Mutating a minibinder against a DUF5615 family PIN-like protein

The target is a DUF5615 family PIN-like protein from the Terrabacteria group.

Target sequence: MLRLLSDENFNGDIVRGLFLRQPDLDLVRVQDVGLRKVDDQAILDWAANNERILLTHDRATMPDFAYERLARGEQMAGLFVVNDRMPVRQVIDELLLLIDCSEQPEWKGVVLYLPL

Starting binder: DIREKFRQFLKQYRKFRKNRRRNRRPDRKAKKEPDDDKDEEQLFKIFKEMMKQVIRAIRSEIPKQQEFYQKREKGKKKKLRRYDFKAKKAKKAQ

In silico complex, binder last:
């Protein structure tokens, strides 16, 4: 089971759809864990310390912060950058496939773009 | 072609999960038939092994793509960063 963290702007329909299909999904939202909303580095740091893969639609700045962490030798559980133009059903299908068919350590230090 | 075949396979996987849930009747006799559960478990194992290999292949290409991607995104990043920065600034200012 992957351990996921969705950022504040991640599409809530995707999260709801994931939980409908997998009620035991291990996903928490940034807004539910009291993270600082103005600092992407703090979100990545929290995700790394809590061993959670971050889900984001932000392809412009979040990947650069992740690559900067990796260049500094800092840990990252993984970053899934989901294109915000994907149909919600396709996102849910691809995420469920990743949850079913991969393991958490496989994504350590990886930036993955969806669609796959 | 790989992406198209992947999407077709993903559609079949979704139908398989859905149909398995719908075809699972609350029949007491069927619930106590271990062979039905064994067949379904075997199908899931085969599917999972196939998809693990596909995912591993996708992941194995990421390090090379990341080097090329970083170089390309530095040029796009300067332009997109200004655009994204305005949008994020507006949200956070609220």
């Amino acid at each position: 089971m992957l351990r996921l963290l969705s950022d504040e702007n991640f599409n809530g329909d995707i999260v709801r759809g994931l939980f409908l299909r997998q009620p035991d999904l291990d996903l928490v939202r940034v807004q539910d864990v009291g993270l600082r909303k103005v600092d992407d580095q703090a979100i990545l740091d929290w995700a790394a310390n809590n061993e959670r893969i971050l889900l984001t639609h932000d392809r412009a700045t979040m990947p650069d912060f992740a690559y900067e962490r990796l260049a500094r030798g800092e840990q990252m559980a993984g970053l899934f950058v989901v294109n915000d133009r994907m149909p919600v059903r396709q996102v849910i299908d691809e995420l469920l496939l990743l949850i079913d068919c991969s393991e958490q350590p496989e994504w350590k230090g990886v930036v993955l773009y969806l669609p796959l | 072609d790989i992406r198209e075949k992947f999407r077709q396979f993903l559609k079949q996987y979704r139908k398989f999960r859905k149909n398995r849930r719908r075809n699972r009747r609350p029949d007491r006799k069927a619930k106590k038939e271990p062979d039905d559960d064994k067949d379904e478990e075997q199908l899931f194992k085969i599917f999972k092994e196939m998809m693990k290999q596909v995912i591993r292949a996708i992941r194995s290409e990421i390090p090379k793509q990341q080097e090329f991607y970083q170089k390309r995104e530095k040029g796009k990043k300067k332009k997109l960063r200004r655009y994204d920065f305005k949008a994020k600034k507006a949200k956070k200012a609220q």

All structures and binding effects described here are computed, and none has been measured.

1. Y13V with K92L leaves predicted affinity about level with the starting binder, our reference. In the binder's first helix, Y13 lies against target L97 and hydrogen-bonds to target D100; valine does neither. The binder shifts, gaining contacts through I2 and I62 while losing some through F6 and L10, which may even out. Position 92 is off the interface.

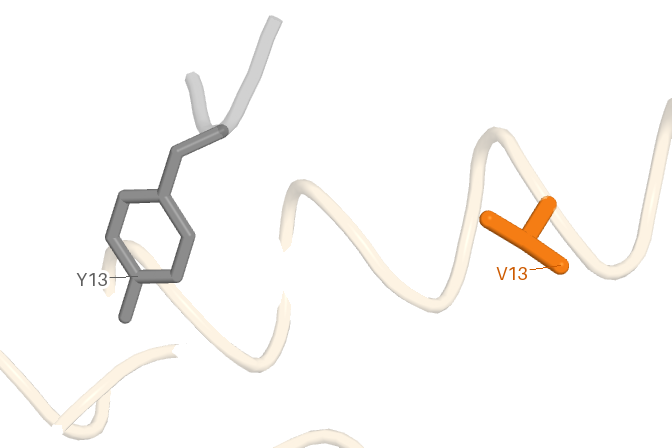
Y13V with the old binder laid onto the new pose, old side chain gray and new one orange; target residues, blue in the close-ups, are too distant to be drawn here. The close-ups each come from a single predicted structure, whose polar contacts are dashed; a bond that most other predictions lack is treated as absent in the text.

2. F47W with R59S underperforms in silico. In the reference, both positions face the target from the second helix: F47 covers target L97, while R59 lies along target E106 and W107 and forms a salt bridge with E106. Serine cannot supply that charge, and tryptophan may be too bulky, but the mutant cannot be placed reliably, so both explanations are tentative.

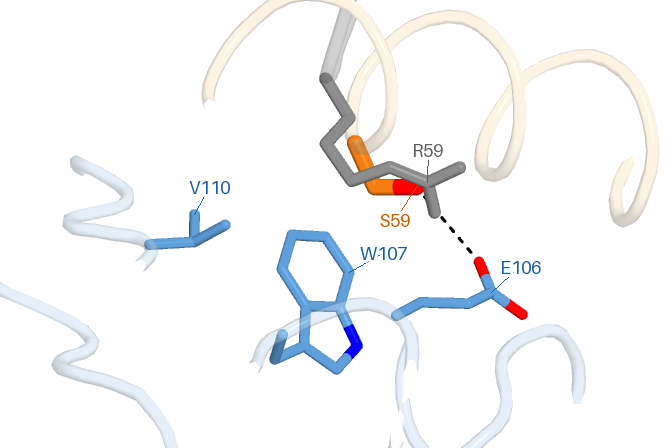
R59S with target E106, W107 and V110.

3. Q66E with D84S makes no appreciable difference to predicted binding. Glutamate gives up the contact Q66 makes with target Y67, and position 84 stays clear of the target. New contacts from binder R3, K48 and I62 may compensate.

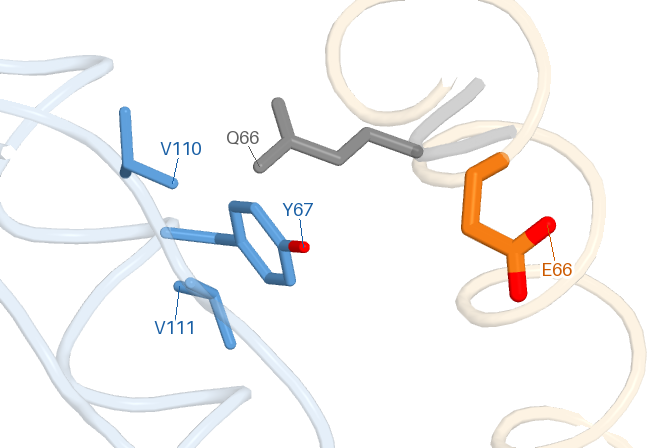
Q66E with target Y67, V110 and V111.

4. F6M with K92E performs much like the reference in silico. Methionine keeps the phenylalanine's hydrophobic contacts with target L97 and L116 but loses target E94, suggesting that a flexible nonpolar chain can stand in for the ring. Position 92 again makes no lasting contact.

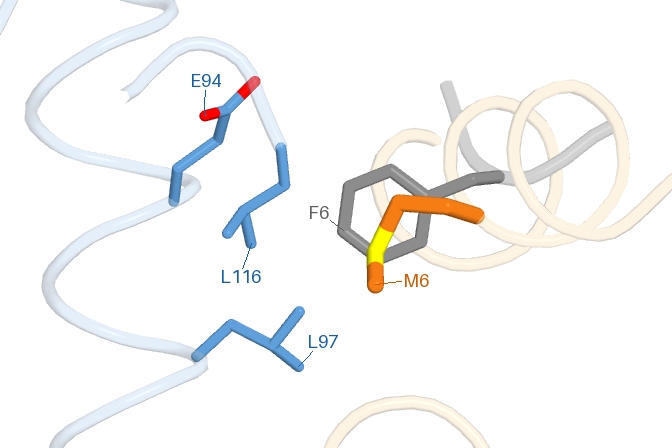
F6M with target E94, L97 and L116.

5. F6Y with K48R is predicted to bind more tightly and becomes the reference. Tyrosine retains the ring's contacts with target E94, L97 and L116, and its hydroxyl adds a hydrogen bond to E94. R48 trades the lysine's contact with target C101 for a hydrogen bond to the backbone of target D100. As the binder resettles, its Y13 bonds to the backbone of target L96, and its R59 exchanges the salt bridge to target E106 for a backbone bond. The added hydrogen bonds plausibly help, though the mutations' shares cannot be separated.

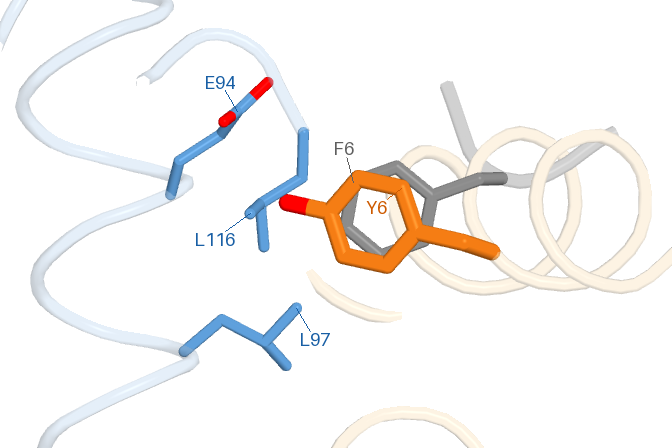
F6Y with target E94, L97 and L116.

6. With R17E and Q70N, predicted affinity is essentially unchanged. Binder R17 forms a salt bridge with target D100, touches target L96 and bonds to the backbone of target R21. Glutamate instead pairs with the R21 side chain, at the price of sitting near the like charge of target D93. One ion pair seems to replace another. N70 only grazes target A71.

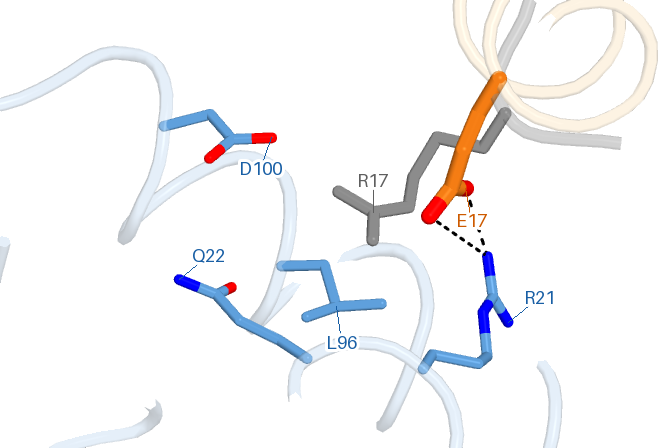
R17E with target R21, Q22, L96 and D100.

7. K52R with I55L outperforms the reference in silico, and both mutations are kept. Where K52 rests against target C101, arginine forms salt bridges with target E103 and E106. L55 holds on to target L98 and C101 and swaps target W107 for L97. The binder moves, restoring the salt bridge from its R59 to target E106. Better charge pairing with this acidic patch is a likely contributor, though the leucine's fit may matter too.

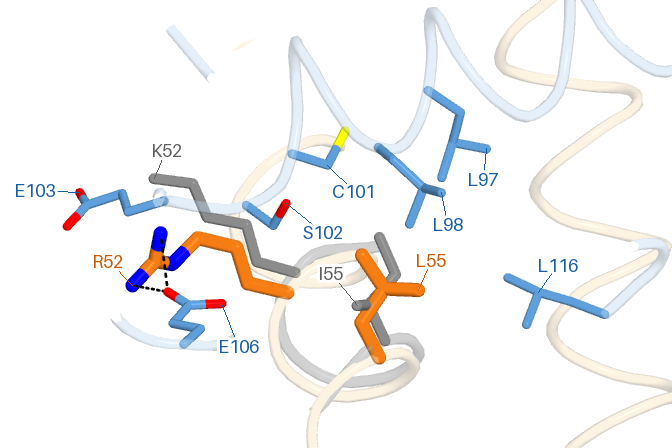
I55L and K52R with target L97, L98, C101, S102, E103, E106 and L116.

8. R59L with Y69M is predicted to bind far more weakly. Leucine still touches target W107 but cannot replace the arginine's salt bridge to target E106, and methionine loses the tyrosine's contacts with target D64 and Y67. The binder shifts, and its R52, L55 and Q66 also shed contacts. Both mutants that remove R59 fare poorly, which suggests its charge matters, but each carries a second mutation.

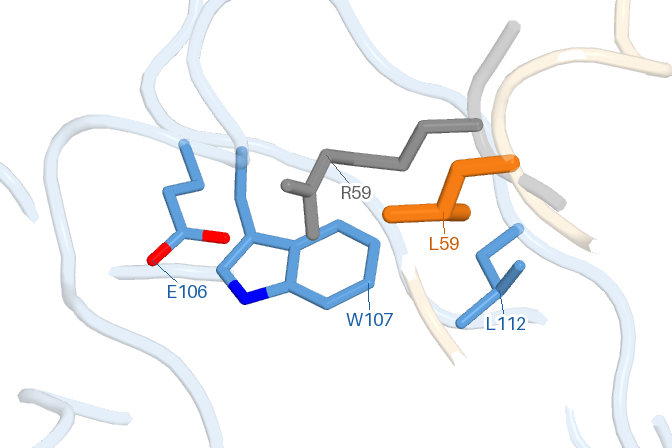
R59L with target E106, W107 and L112.

9. For M51V with P63L, predicted affinity is higher, making this mutant the reference. The smaller valine covers the same target residues as methionine, L97 and C101. Leucine reaches target V110, with which proline has no steady contact, and removing a proline may also regularize the second helix. Binder I58 now meets target L116, while binder L55 leaves target L97. Broader hydrophobic contact could explain the gain, but neither mutation is tested alone.

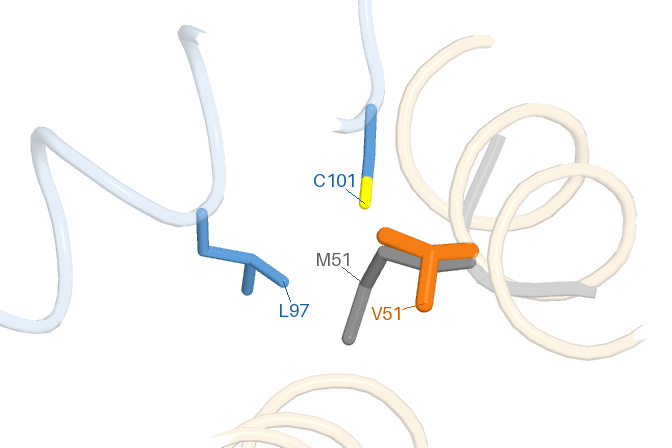
M51V with target L97 and C101.

10. E73W with A87D brings no real change in silico. Tryptophan makes a new contact with target E68, and aspartate just brushes target Y113. Meanwhile binder R52 loses its salt bridge to target E106, perhaps offsetting whatever the large ring adds.

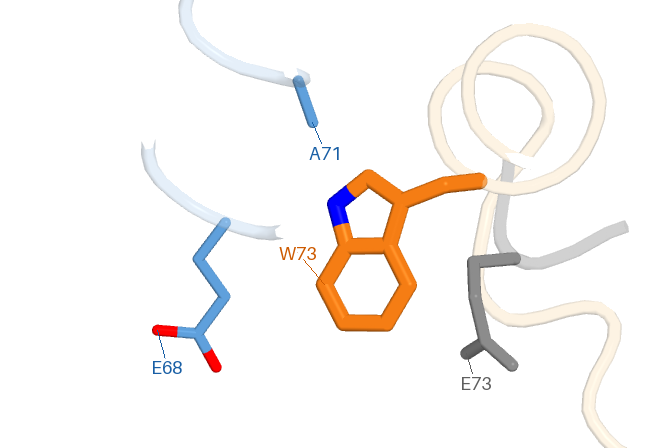
E73W with target E68 and A71.

11. L10F with R56K is predicted to bind about as well as the reference. Phenylalanine keeps the leucine's contacts with target D93, E94 and L97 and extends to target Q90. That extra surface is polar, which may be why the ring earns nothing. Either basic residue at binder position 56 has only a glancing contact with target E106.

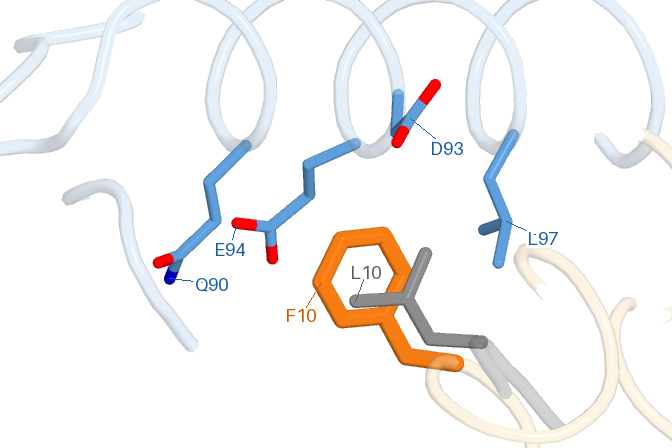
L10F with target Q90, D93, E94 and L97.

12. F44Y with I62V leaves predicted affinity about where it is. Tyrosine turns a simple contact with target D100 into a hydrogen bond, but binder Y13 and R48 lose close contact with that aspartate. The shorter valine only skims target V110, V111 and L112, whereas isoleucine sits against V110. With binder R56 gaining a salt bridge to target E106, the changes appear to balance.

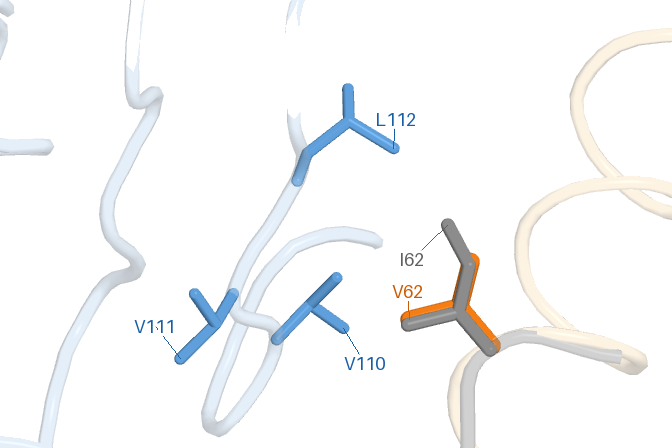
I62V with target V110, V111 and L112.

13. A87D with A90E matches the reference in silico. Neither position, near the binder's C-terminus, holds a contact with the target before or after, so the added negative charges presumably face solvent.

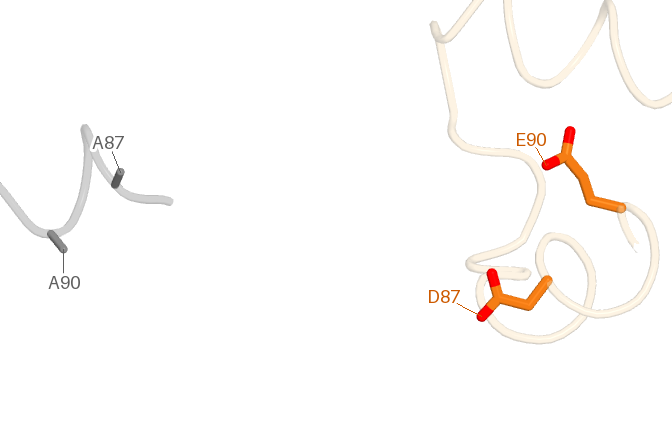
A87D and A90E with the old binder laid onto the new pose and no target residue near enough to draw.

14. With R48P and V51R, predicted affinity is much lower. In the reference, R48 engages target D100 and C101 and forms a salt bridge with target E103, while V51 covers target L97 and C101. Proline would remove the arginine's interactions and could kink the helix, and arginine at 51 would push a charge onto a nonpolar patch. The modelling finds no dependable binding mode, so these remain inferences.

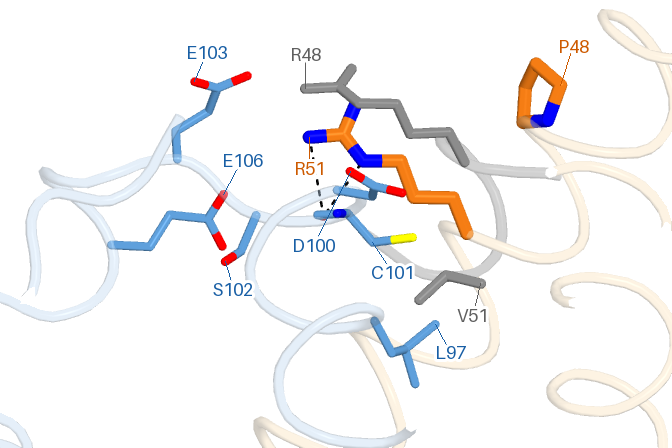
V51R and R48P with target L97, D100, C101, S102, E103 and E106.

15. Q70T with K86S has little effect on predicted binding. Threonine settles against target L70, which glutamine only grazes, and position 86 stays out of contact. Binder E73 and K74 also reach target A71, and binder Q66 meets target V111. The contacts do not explain why these additions bring no gain.

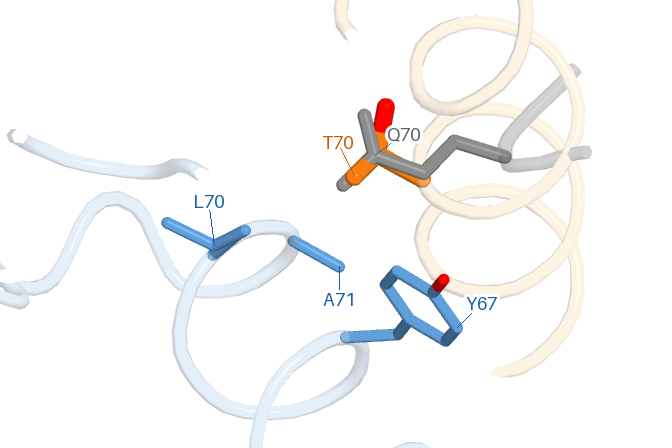
Q70T with target L70, Y67 and A71.

16. R3F with K89Y neither outperforms nor underperforms the reference in silico. Phenylalanine rests on target L116, which arginine hardly reaches, and tyrosine makes a new contact with target Y113. Both lie near the binder's ends, where mobility might limit the value of added contact.

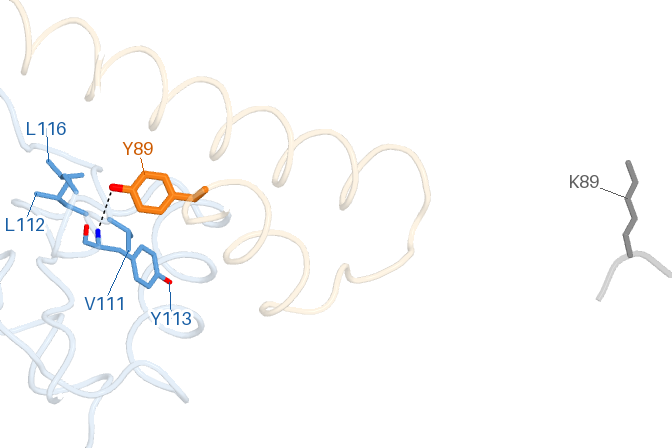
K89Y with the old binder laid onto the new pose, beside target V111, L112, Y113 and L116.

The best design overall is mutant 9, carrying F6Y, K48R, M51V, K52R, I55L and P63L. It far outperforms the starting binder in silico, and its interface is modelled with confidence.

Final binder: DIREKYRQFLKQYRKFRKNRRRNRRPDRKAKKEPDDDKDEEQLFKIFREMVRQVLRAIRSEILKQQEFYQKREKGKKKKLRRYDFKAKKAKKAQ

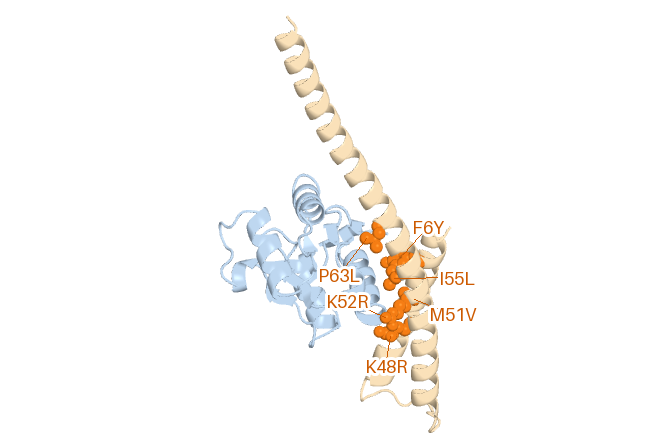
The final complex, with the target pale blue, the binder pale orange and side chains that differ from the start as orange spheres.

The predictions favor a binder that covers the target's hydrophobic patch and pairs with the acids around it. Target L97, L98 and C101 take nonpolar side chains, supplied by binder L10, F47, V51 and L55. Binder I58, I62 and L63 extend that cover to target L116 and V110, while Q66 and Y69 lie against target Y67. Tyrosine suits binder position 6, where the ring meets target L97 and L116 and the hydroxyl bonds to target E94.

Around this patch, the models favor arginines at binder positions 48, 52 and 59, facing target D100, E103 and E106. Binder R14 and R17 pair with target D93 and D100, although position 17 also tolerates glutamate.

The changes to avoid, on these predictions, are those in the mutants that lose ground: removing R59 while altering F47 or Y69, and putting proline at 48 with a charge at 51. Since the mutations come in pairs, these warnings apply to the combinations. Extra aromatic bulk at the margins and charge changes near the binder's C-terminus bring no predicted benefit.